# Side-chain edits at a nanobody interface with a polyketide cyclase/dehydrase

The nanobody covers a largely hydrophobic surface on a polyketide cyclase/dehydrase from Alphaproteobacteria, where strands and loops meet a helical segment. All structures here are generated by modelling, and the effects on binding are predicted from them rather than measured.

Target sequence: MTAYETQIDISADPARVWKILTDDMPKSPKPYGILRFEGHIAPGATIKLWSDVSPNRAFALRVDTLTPPQTMVWTGGMPLGLFTGRRTFTLTPSDQGCTFHMREVFTGLLAPMITKSMPDLTPSFTKFAQTLKTTAEAS

Starting binder: QLQLVESGGGLVQAGGSLRLSCTASGSTNSMGWFRQGPGKEREFVAYISRSGSEPYYADSVKGRFTISRDNAKNTLYLQMNSLKSEDTAVYYCAALPPDGGYDLVWGKGTRVTVSS

Structure prediction before any mutation:
Amino acid sequence: MTAYETQIDISADPARVWKILTDDMPKSPKPYGILRFEGHIAPGATIKLWSDVSPNRAFALRVDTLTPPQTMVWTGGMPLGLFTGRRTFTLTPSDQGCTFHMREVFTGLLAPMITKSMPDLTPSFTKFAQTLKTTAEAS
Amino acid sequence: QLQLVESGGGLVQAGGSLRLSCTASGSTNSMGWFRQGPGKEREFVAYISRSGSEPYYADSVKGRFTISRDNAKNTLYLQMNSLKSEDTAVYYCAALPPDGGYDLVWGKGTRVTVSS
Repeated sequence: MTAYETQIDISADPARVWKILTDDMPKSPKPYGILRFEGHIAPGATIKLWSDVSPNRAFALRVDTLTPPQTMVWTGGMPLGLFTGRRTFTLTPSDQGCTFHMREVFTGLLAPMITKSMPDLTPSFTKFAQTLKTTAEAS
Repeated sequence: QLQLVESGGGLVQAGGSLRLSCTASGSTNSMGWFRQGPGKEREFVAYISRSGSEPYYADSVKGRFTISRDNAKNTLYLQMNSLKSEDTAVYYCAALPPDGGYDLVWGKGTRVTVSS
């Protein structure tokens, strides 16, 4: 598998969900499966996070795209195009709020070898999306 | 922190052979060799899985270079045969850390010069 994704319908305004995703989640990341989050989500910024599934290793990521309140893209991996993880966050307005979609795609010459040794990220993606939904729908 | 130290570089005539070694200070995930020739950008040479069972090569070195690793010694090797002048470069060892990170850790490099 070279991609992971999750999608969930959220009964909350897209702008509220976006603020939680970009402003609040970095300040209280643990319910999202992120033990520690360093940095500020801004265009071109570098952020670091420590995941539940890899608690001793910071992942350095760049915020490549930030189009409030709709799209954010993070990238990380190896230089020279050998391996790139690209995570896209999308909010799409709907009749009852919005749909949150998170997709990560792995590319590069060495992606087949590297992805074979990775843990399955599906549970982590599901936890992230459920936490965002629960938080945004709380009143 | 994981450290990588290359050795085995030197001057060799075209058609000759040279073996590079890279010793890691601890366990690694997959490892590889990269090189940077004069006036060129760094390029991929060869990469090998954590177990040592799955090698990958750049087209320019297939059939001439062999990558291998000895995990008991935390050591990566590159056997370079049938060397050409275009193989002249600084050769860098690189490794992924054992905890699943994607950022390569780099050695400082060892110089290989192939004389015609």

Numbering runs sequentially along each chain, without an antibody scheme. Initially, binder Phe34 and Phe44 lie against target Leu82, while binder Tyr47, Ser49 and Tyr56 gather around target Met113. Binder Glu54 forms a salt bridge with target Lys116, and binder Tyr102 rests on target Phe59, Gly77 and Phe83.

## Round 1: G100S

With G100S, predicted binding is much stronger than for the starting design. Glycine has no stable target partner, whereas serine grazes target Arg57 and Ala58, and binder Asp99 gains a backbone hydrogen bond to Ala58. Serine may help by settling the loop against the target strand. The edit is carried forward.

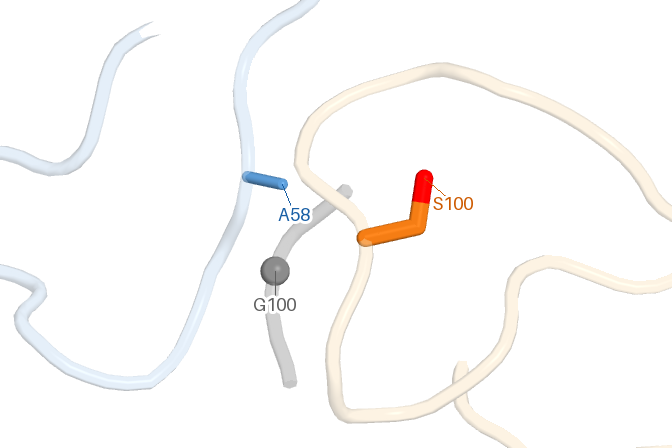
G100S near target Ala58, with the old binder overlaid on the new pose (old side chain gray, new orange, target residues blue). Dashes in these pictures mark polar contacts in a single prediction; a bond that most other predictions lack is treated as absent in the text.

## Round 2: D99G

D99G ranks worse than the best design so far and is dropped. The hydrogen bond to target Ala58 survives, since it needs only backbone atoms. No lost contact explains the result, although glycine may make the loop too flexible.

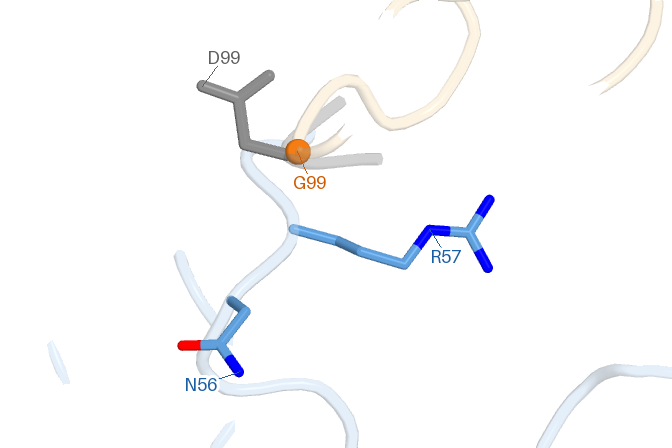
D99G beside target Asn56 and Arg57.

## Round 3: Y102W

Y102W comes out ahead in the prediction and is kept. Tryptophan retains tyrosine's contacts with target Phe59, Gly76, Gly77 and Phe83, extends to Leu61, Phe106 and Met118, and hydrogen-bonds to the Ala60 backbone. The larger indole ring appears to fill this hydrophobic pocket more completely while offering a suitably placed NH donor.

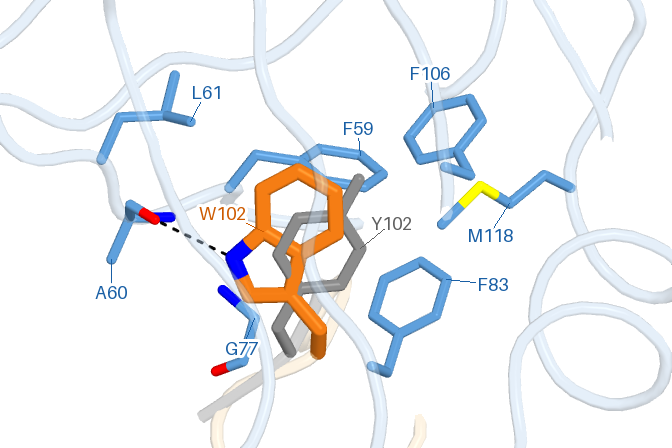
Y102W among target Phe59, Ala60, Leu61, Gly77, Phe83, Phe106 and Met118.

## Round 4: S100V and D103I

Together, S100V and D103I make predicted binding much weaker, and neither is retained. Binder Ile103 settles against target Ala60, but Val100 finds no steady partner. The hydrogen bonds from binder Asp99 to target Ala58 and from binder Trp102 to target Ala60 both disappear, suggesting that one or both branched side chains distort the loop.

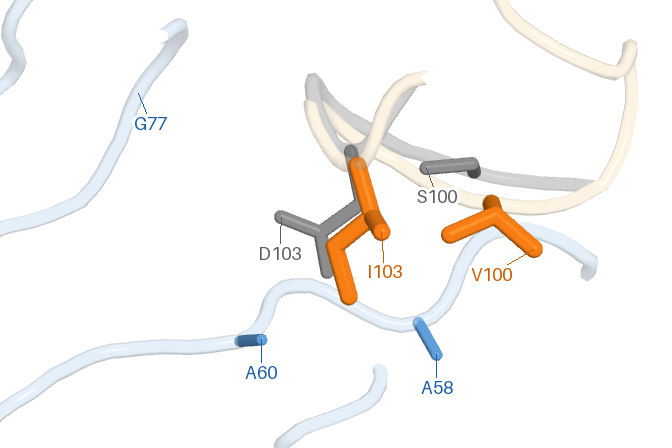
S100V and D103I with target Ala58, Ala60 and Gly77.

## Round 5: S30F and L96W

The pair S30F and L96W ranks far worse and is set aside. Both new rings contact target Met78 and Ile114, yet binder Tyr56 loses target Leu110 and Met113, and binder Phe44 loses target Leu82. The added bulk may create local packing at the expense of the established fit.

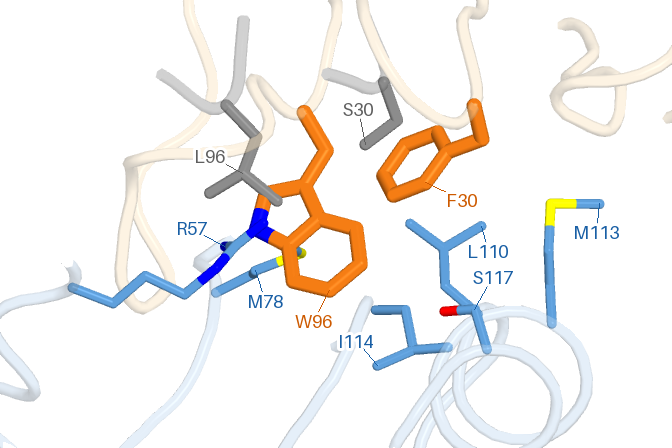
S30F and L96W with target Arg57, Met78, Leu110, Met113, Ile114 and Ser117.

## Round 6: S30E and G101W

A design carrying S30E and G101W is expected to be a weaker binder, so both edits are dropped. Binder Glu30 trades contact with target Met113 for a salt bridge to Arg57, and binder Trp101 spreads over target Arg57, Phe59 and Ser117 through Pro119. These gains may be outweighed elsewhere, as binder Tyr56 leaves target Leu109 and binder Trp106 leaves target Pro79.

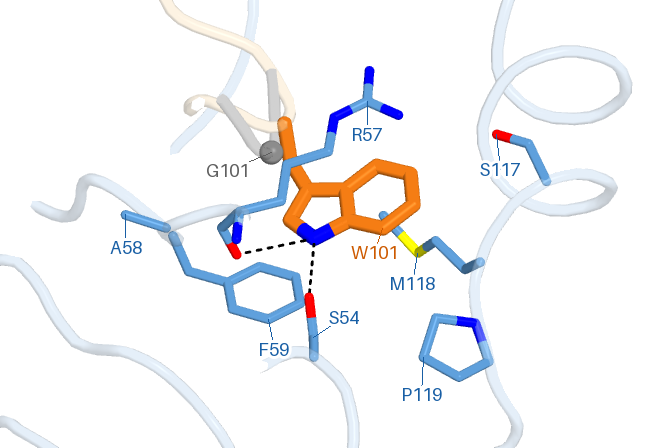
G101W among target Ser54, Arg57, Ala58, Phe59 and Ser117 through Pro119.

## Round 7: S100V and W102Y

Combining S100V with W102Y puts the design far behind in the prediction, and it is discarded. Binder Val100 reaches target Ser54 and Pro119, while Tyr102 keeps only target Gly76, Gly77 and Phe83. Binder Asp99 and Gly101 both lose their backbone bonds to target Ala58. An emptier pocket and disrupted backbone pairing probably both contribute.

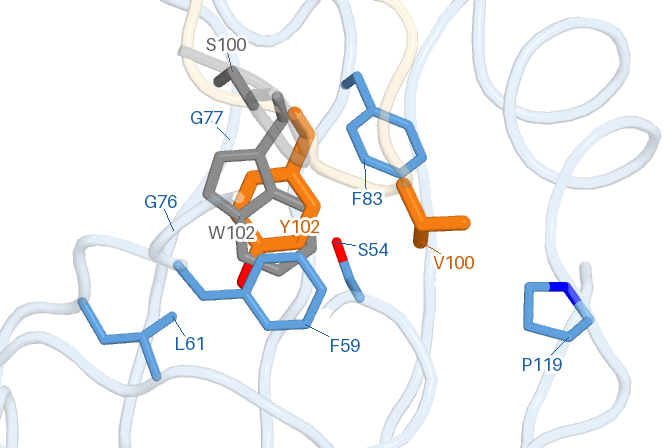
W102Y and S100V with target residues including Ser54, Phe59, Phe83 and Pro119.

## Round 8: L96V

L96V leaves predicted binding about the same, and leucine stays. Leucine only brushes target Met78 and Ile114, and valine still brushes Met78, so the shorter side chain seems to give up little.

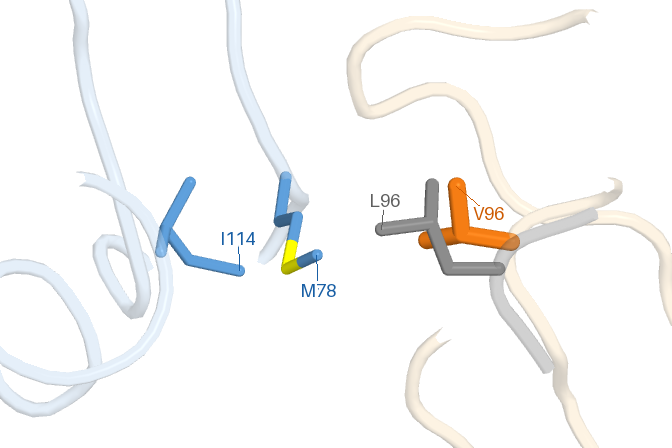
L96V near target Met78 and Ile114.

## Round 9: D103M

D103M ranks far worse and is not kept. Aspartate lightly touches target Ala60 and Gly77, whereas methionine lies against Ala58 and Phe59. Binder Asp99 loses its backbone bond to target Ala58, and binder Ser30 and Phe44 lose target Met113 and Leu109, respectively. The longer side chain may shift how the whole nanobody sits.

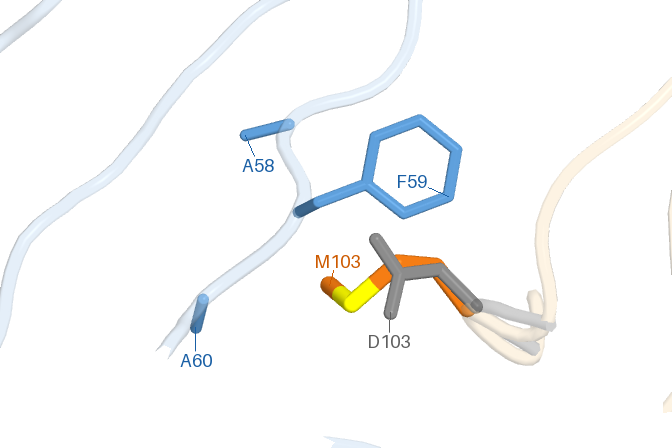
D103M beside target Ala58, Phe59 and Ala60, with the old binder overlaid on the new pose.

## Round 10: S49H

After S49H, predicted binding is weaker, so serine remains. Serine fits against target Met113, which histidine only skims. Binder Ser30 also loses that methionine, and binder Trp102 loses target Phe106, suggesting that the imidazole ring is too bulky to fit without disturbing the interface.

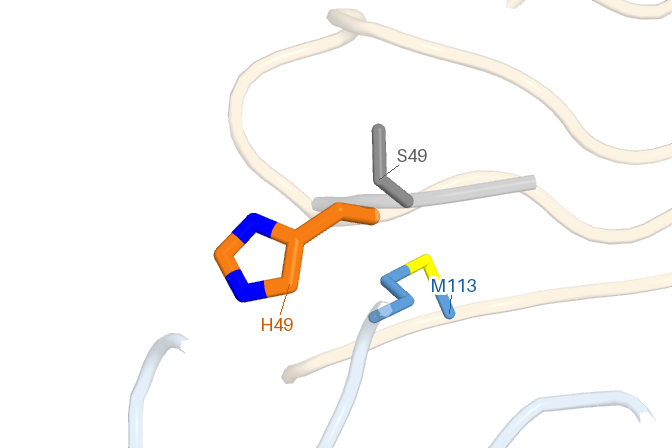
S49H next to target Met113.

## Round 11: W102N

W102N is expected to give a much weaker binder and is rejected. Asparagine still hydrogen-bonds to the target Ala60 backbone, but its packing is confined to Ala60 and Gly77. The hydrogen bond alone apparently cannot replace the broad nonpolar face of tryptophan.

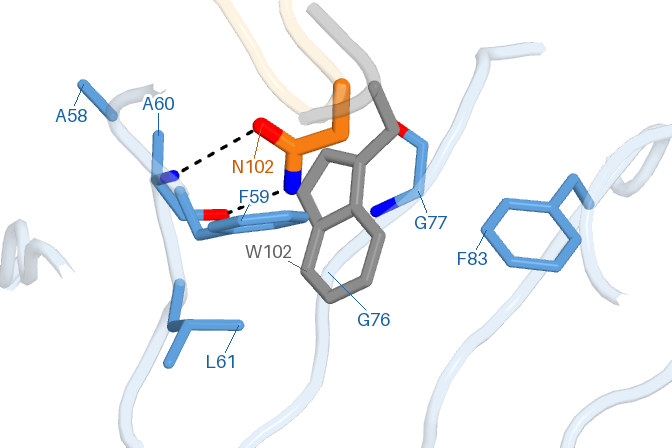
W102N with target Ala58 through Leu61, Gly76, Gly77 and Phe83.

## Round 12: Y47N

Y47N comes out far behind in the prediction and is dropped. Tyrosine covers Leu110 and Met113 on the target helix, a role for which small, polar asparagine seems poorly suited. The variant cannot be placed reliably on the target, so its contacts are unknown.

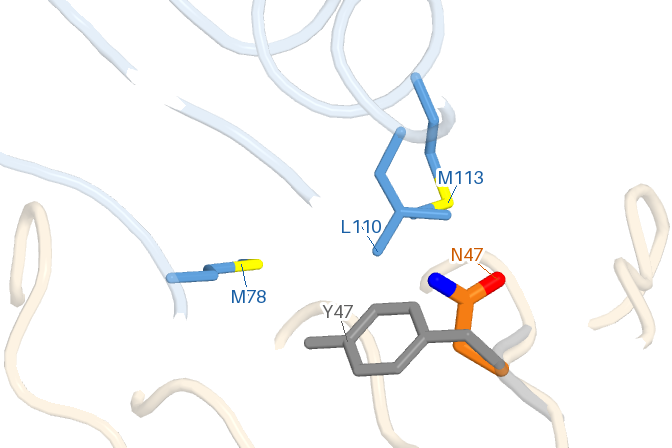
Y47N overlaid on the earlier design's pose, with target Met78, Leu110 and Met113.

## Round 13: G101Q and W102S

With G101Q and W102S, the design ranks far worse, and neither edit is carried forward. Its modelled position is too uncertain to show whether the backbone bond from binder position 101 to target Ala58 survives. Removing tryptophan from its pocket is a plausible cause, but the effect of glutamine cannot be separated.

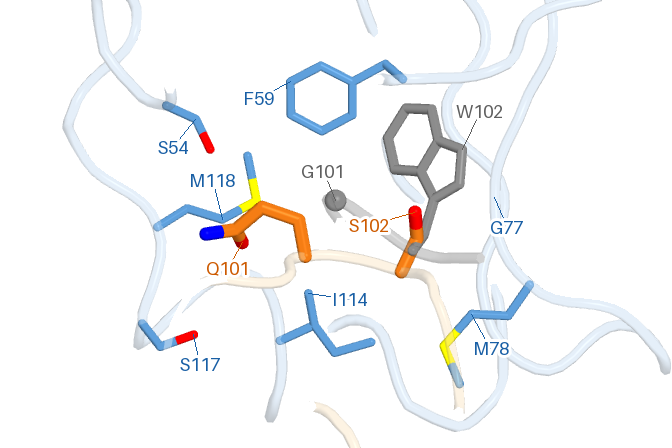
W102S and G101Q with target residues including Phe59, Gly77, Met78 and Met118.

## Round 14: G101A and D103T

G101A and D103T together make predicted binding stronger, and both join the best design so far. Binder Ala101 keeps the backbone bond to target Ala58 and adds packing against Phe59, while binder Thr103 only grazes target Ala60. The alanine methyl may fill a small gap and stiffen the loop, though the gain can be credited only to the pair.

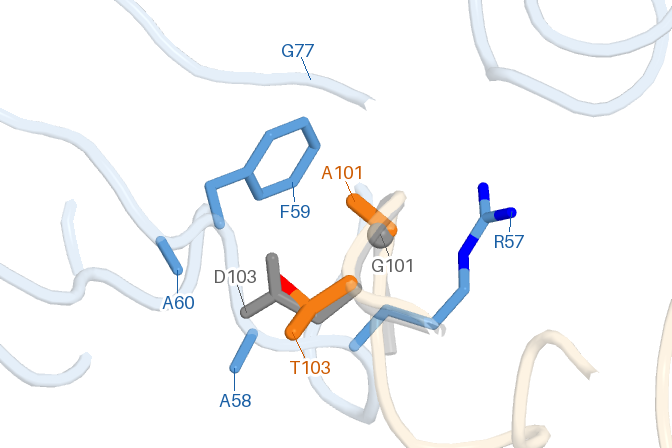
G101A and D103T with target Arg57 through Ala60 and Gly77.

## Round 15: D99N

D99N ranks about level with the best design so far, which keeps aspartate. The backbone bond to target Ala58 persists with the similarly shaped asparagine, suggesting that the negative charge matters little.

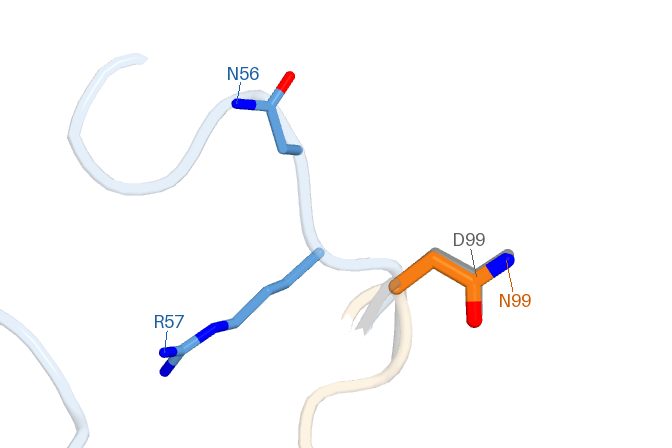
D99N beside target Asn56 and Arg57.

## Round 16: S100V

On its own, S100V makes predicted binding much weaker, and serine is retained. Both residues lightly touch target Arg57 and Ala58, so contacts do not explain the difference. Branched, nonpolar valine may suit this loop poorly, which could also account for part of the losses in rounds 4 and 7.

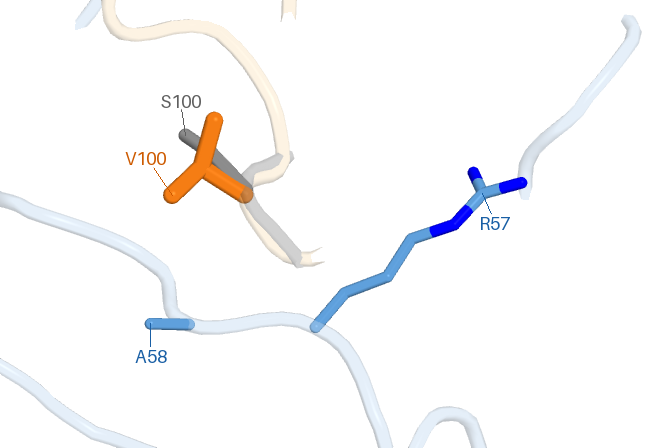
S100V near target Arg57 and Ala58.

## Round 17: P98R and W102F

The variant with P98R and W102F comes out behind in the prediction and is set aside. Arginine, like proline, merely skims target Asn56 and Arg57. Phenylalanine preserves most pocket contacts but misses target Phe106 and, lacking a ring NH, the hydrogen bond to Ala60. Losing proline's rigidity may add to the cost.

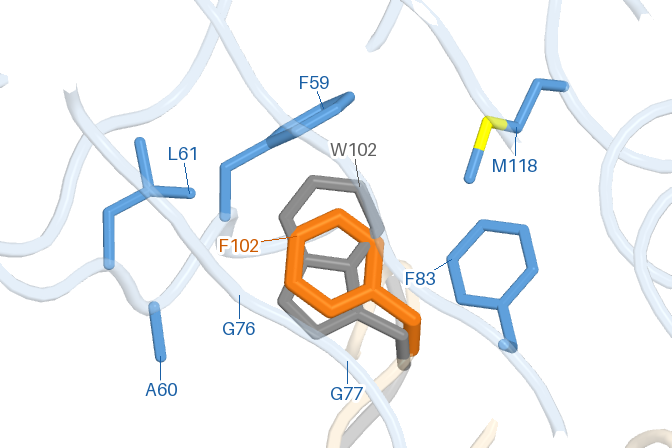
W102F among target Phe59, Ala60, Leu61, Gly76, Gly77, Phe83 and Met118.

## Round 18: Y47F and D99L

Y47F with D99L ranks worse, and both are dropped. Binder Phe47 still covers target Leu110 and Met113, while binder Leu99 keeps the backbone bond to target Ala58 and adds contact with Asn56. The contacts offer no explanation, and either edit could be responsible.

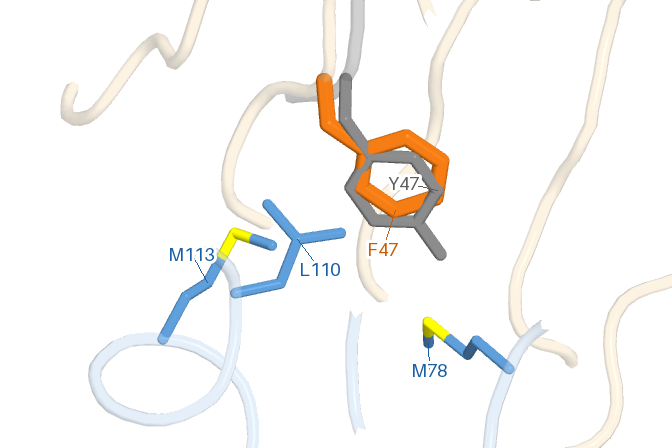
Y47F with target Met78, Leu110 and Met113.

## The final design and what the predictions favor

The best design overall comes from round 14 and carries G100S, G101A, Y102W and D103T. It ranks far better than the starting design, and its interface is predicted with confidence.

Final binder: QLQLVESGGGLVQAGGSLRLSCTASGSTNSMGWFRQGPGKEREFVAYISRSGSEPYYADSVKGRFTISRDNAKNTLYLQMNSLKSEDTAVYYCAALPPDSAWTLVWGKGTRVTVSS

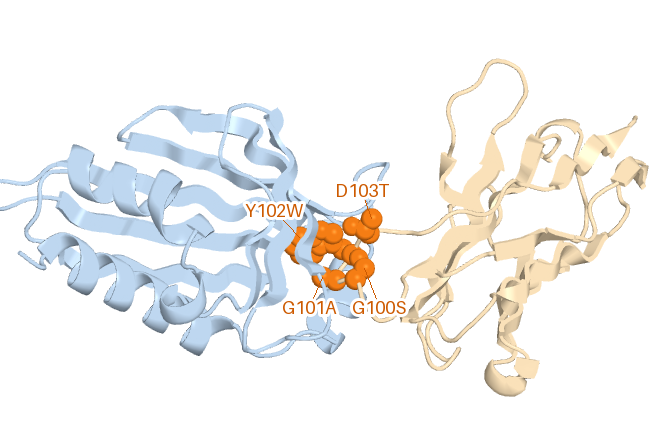
The final complex, with the target pale blue, the binder pale orange and side chains that differ from the start as orange spheres.

The predictions favor tryptophan at binder position 102, where it combines broad hydrophobic packing with a hydrogen bond to target Ala60. Around it, they favor modest side chains compatible with backbone pairing to target Ala58: aspartate or asparagine at 99, serine at 100, and alanine at 101 together with threonine at 103.

Elsewhere, the modelled interface rests on binder aromatics. Tyr47 and Tyr56 cover the target helix, while Phe34, Phe44 and Trp106 meet the target loop from Pro79 to Leu82. A small Ser49 in the binder suits target Met113, and binder Glu54 keeps its salt bridge to target Lys116.

The predictions disfavor small polar replacements at binder positions 47 and 102, glycine at 99, valine at 100, and added bulk at 49 or 103. Large rings at 30, 96 and 101 also rank worse, though they appear only in paired edits. On this surface, new contacts tend not to pay when they displace the existing backbone bonds and aromatic packing.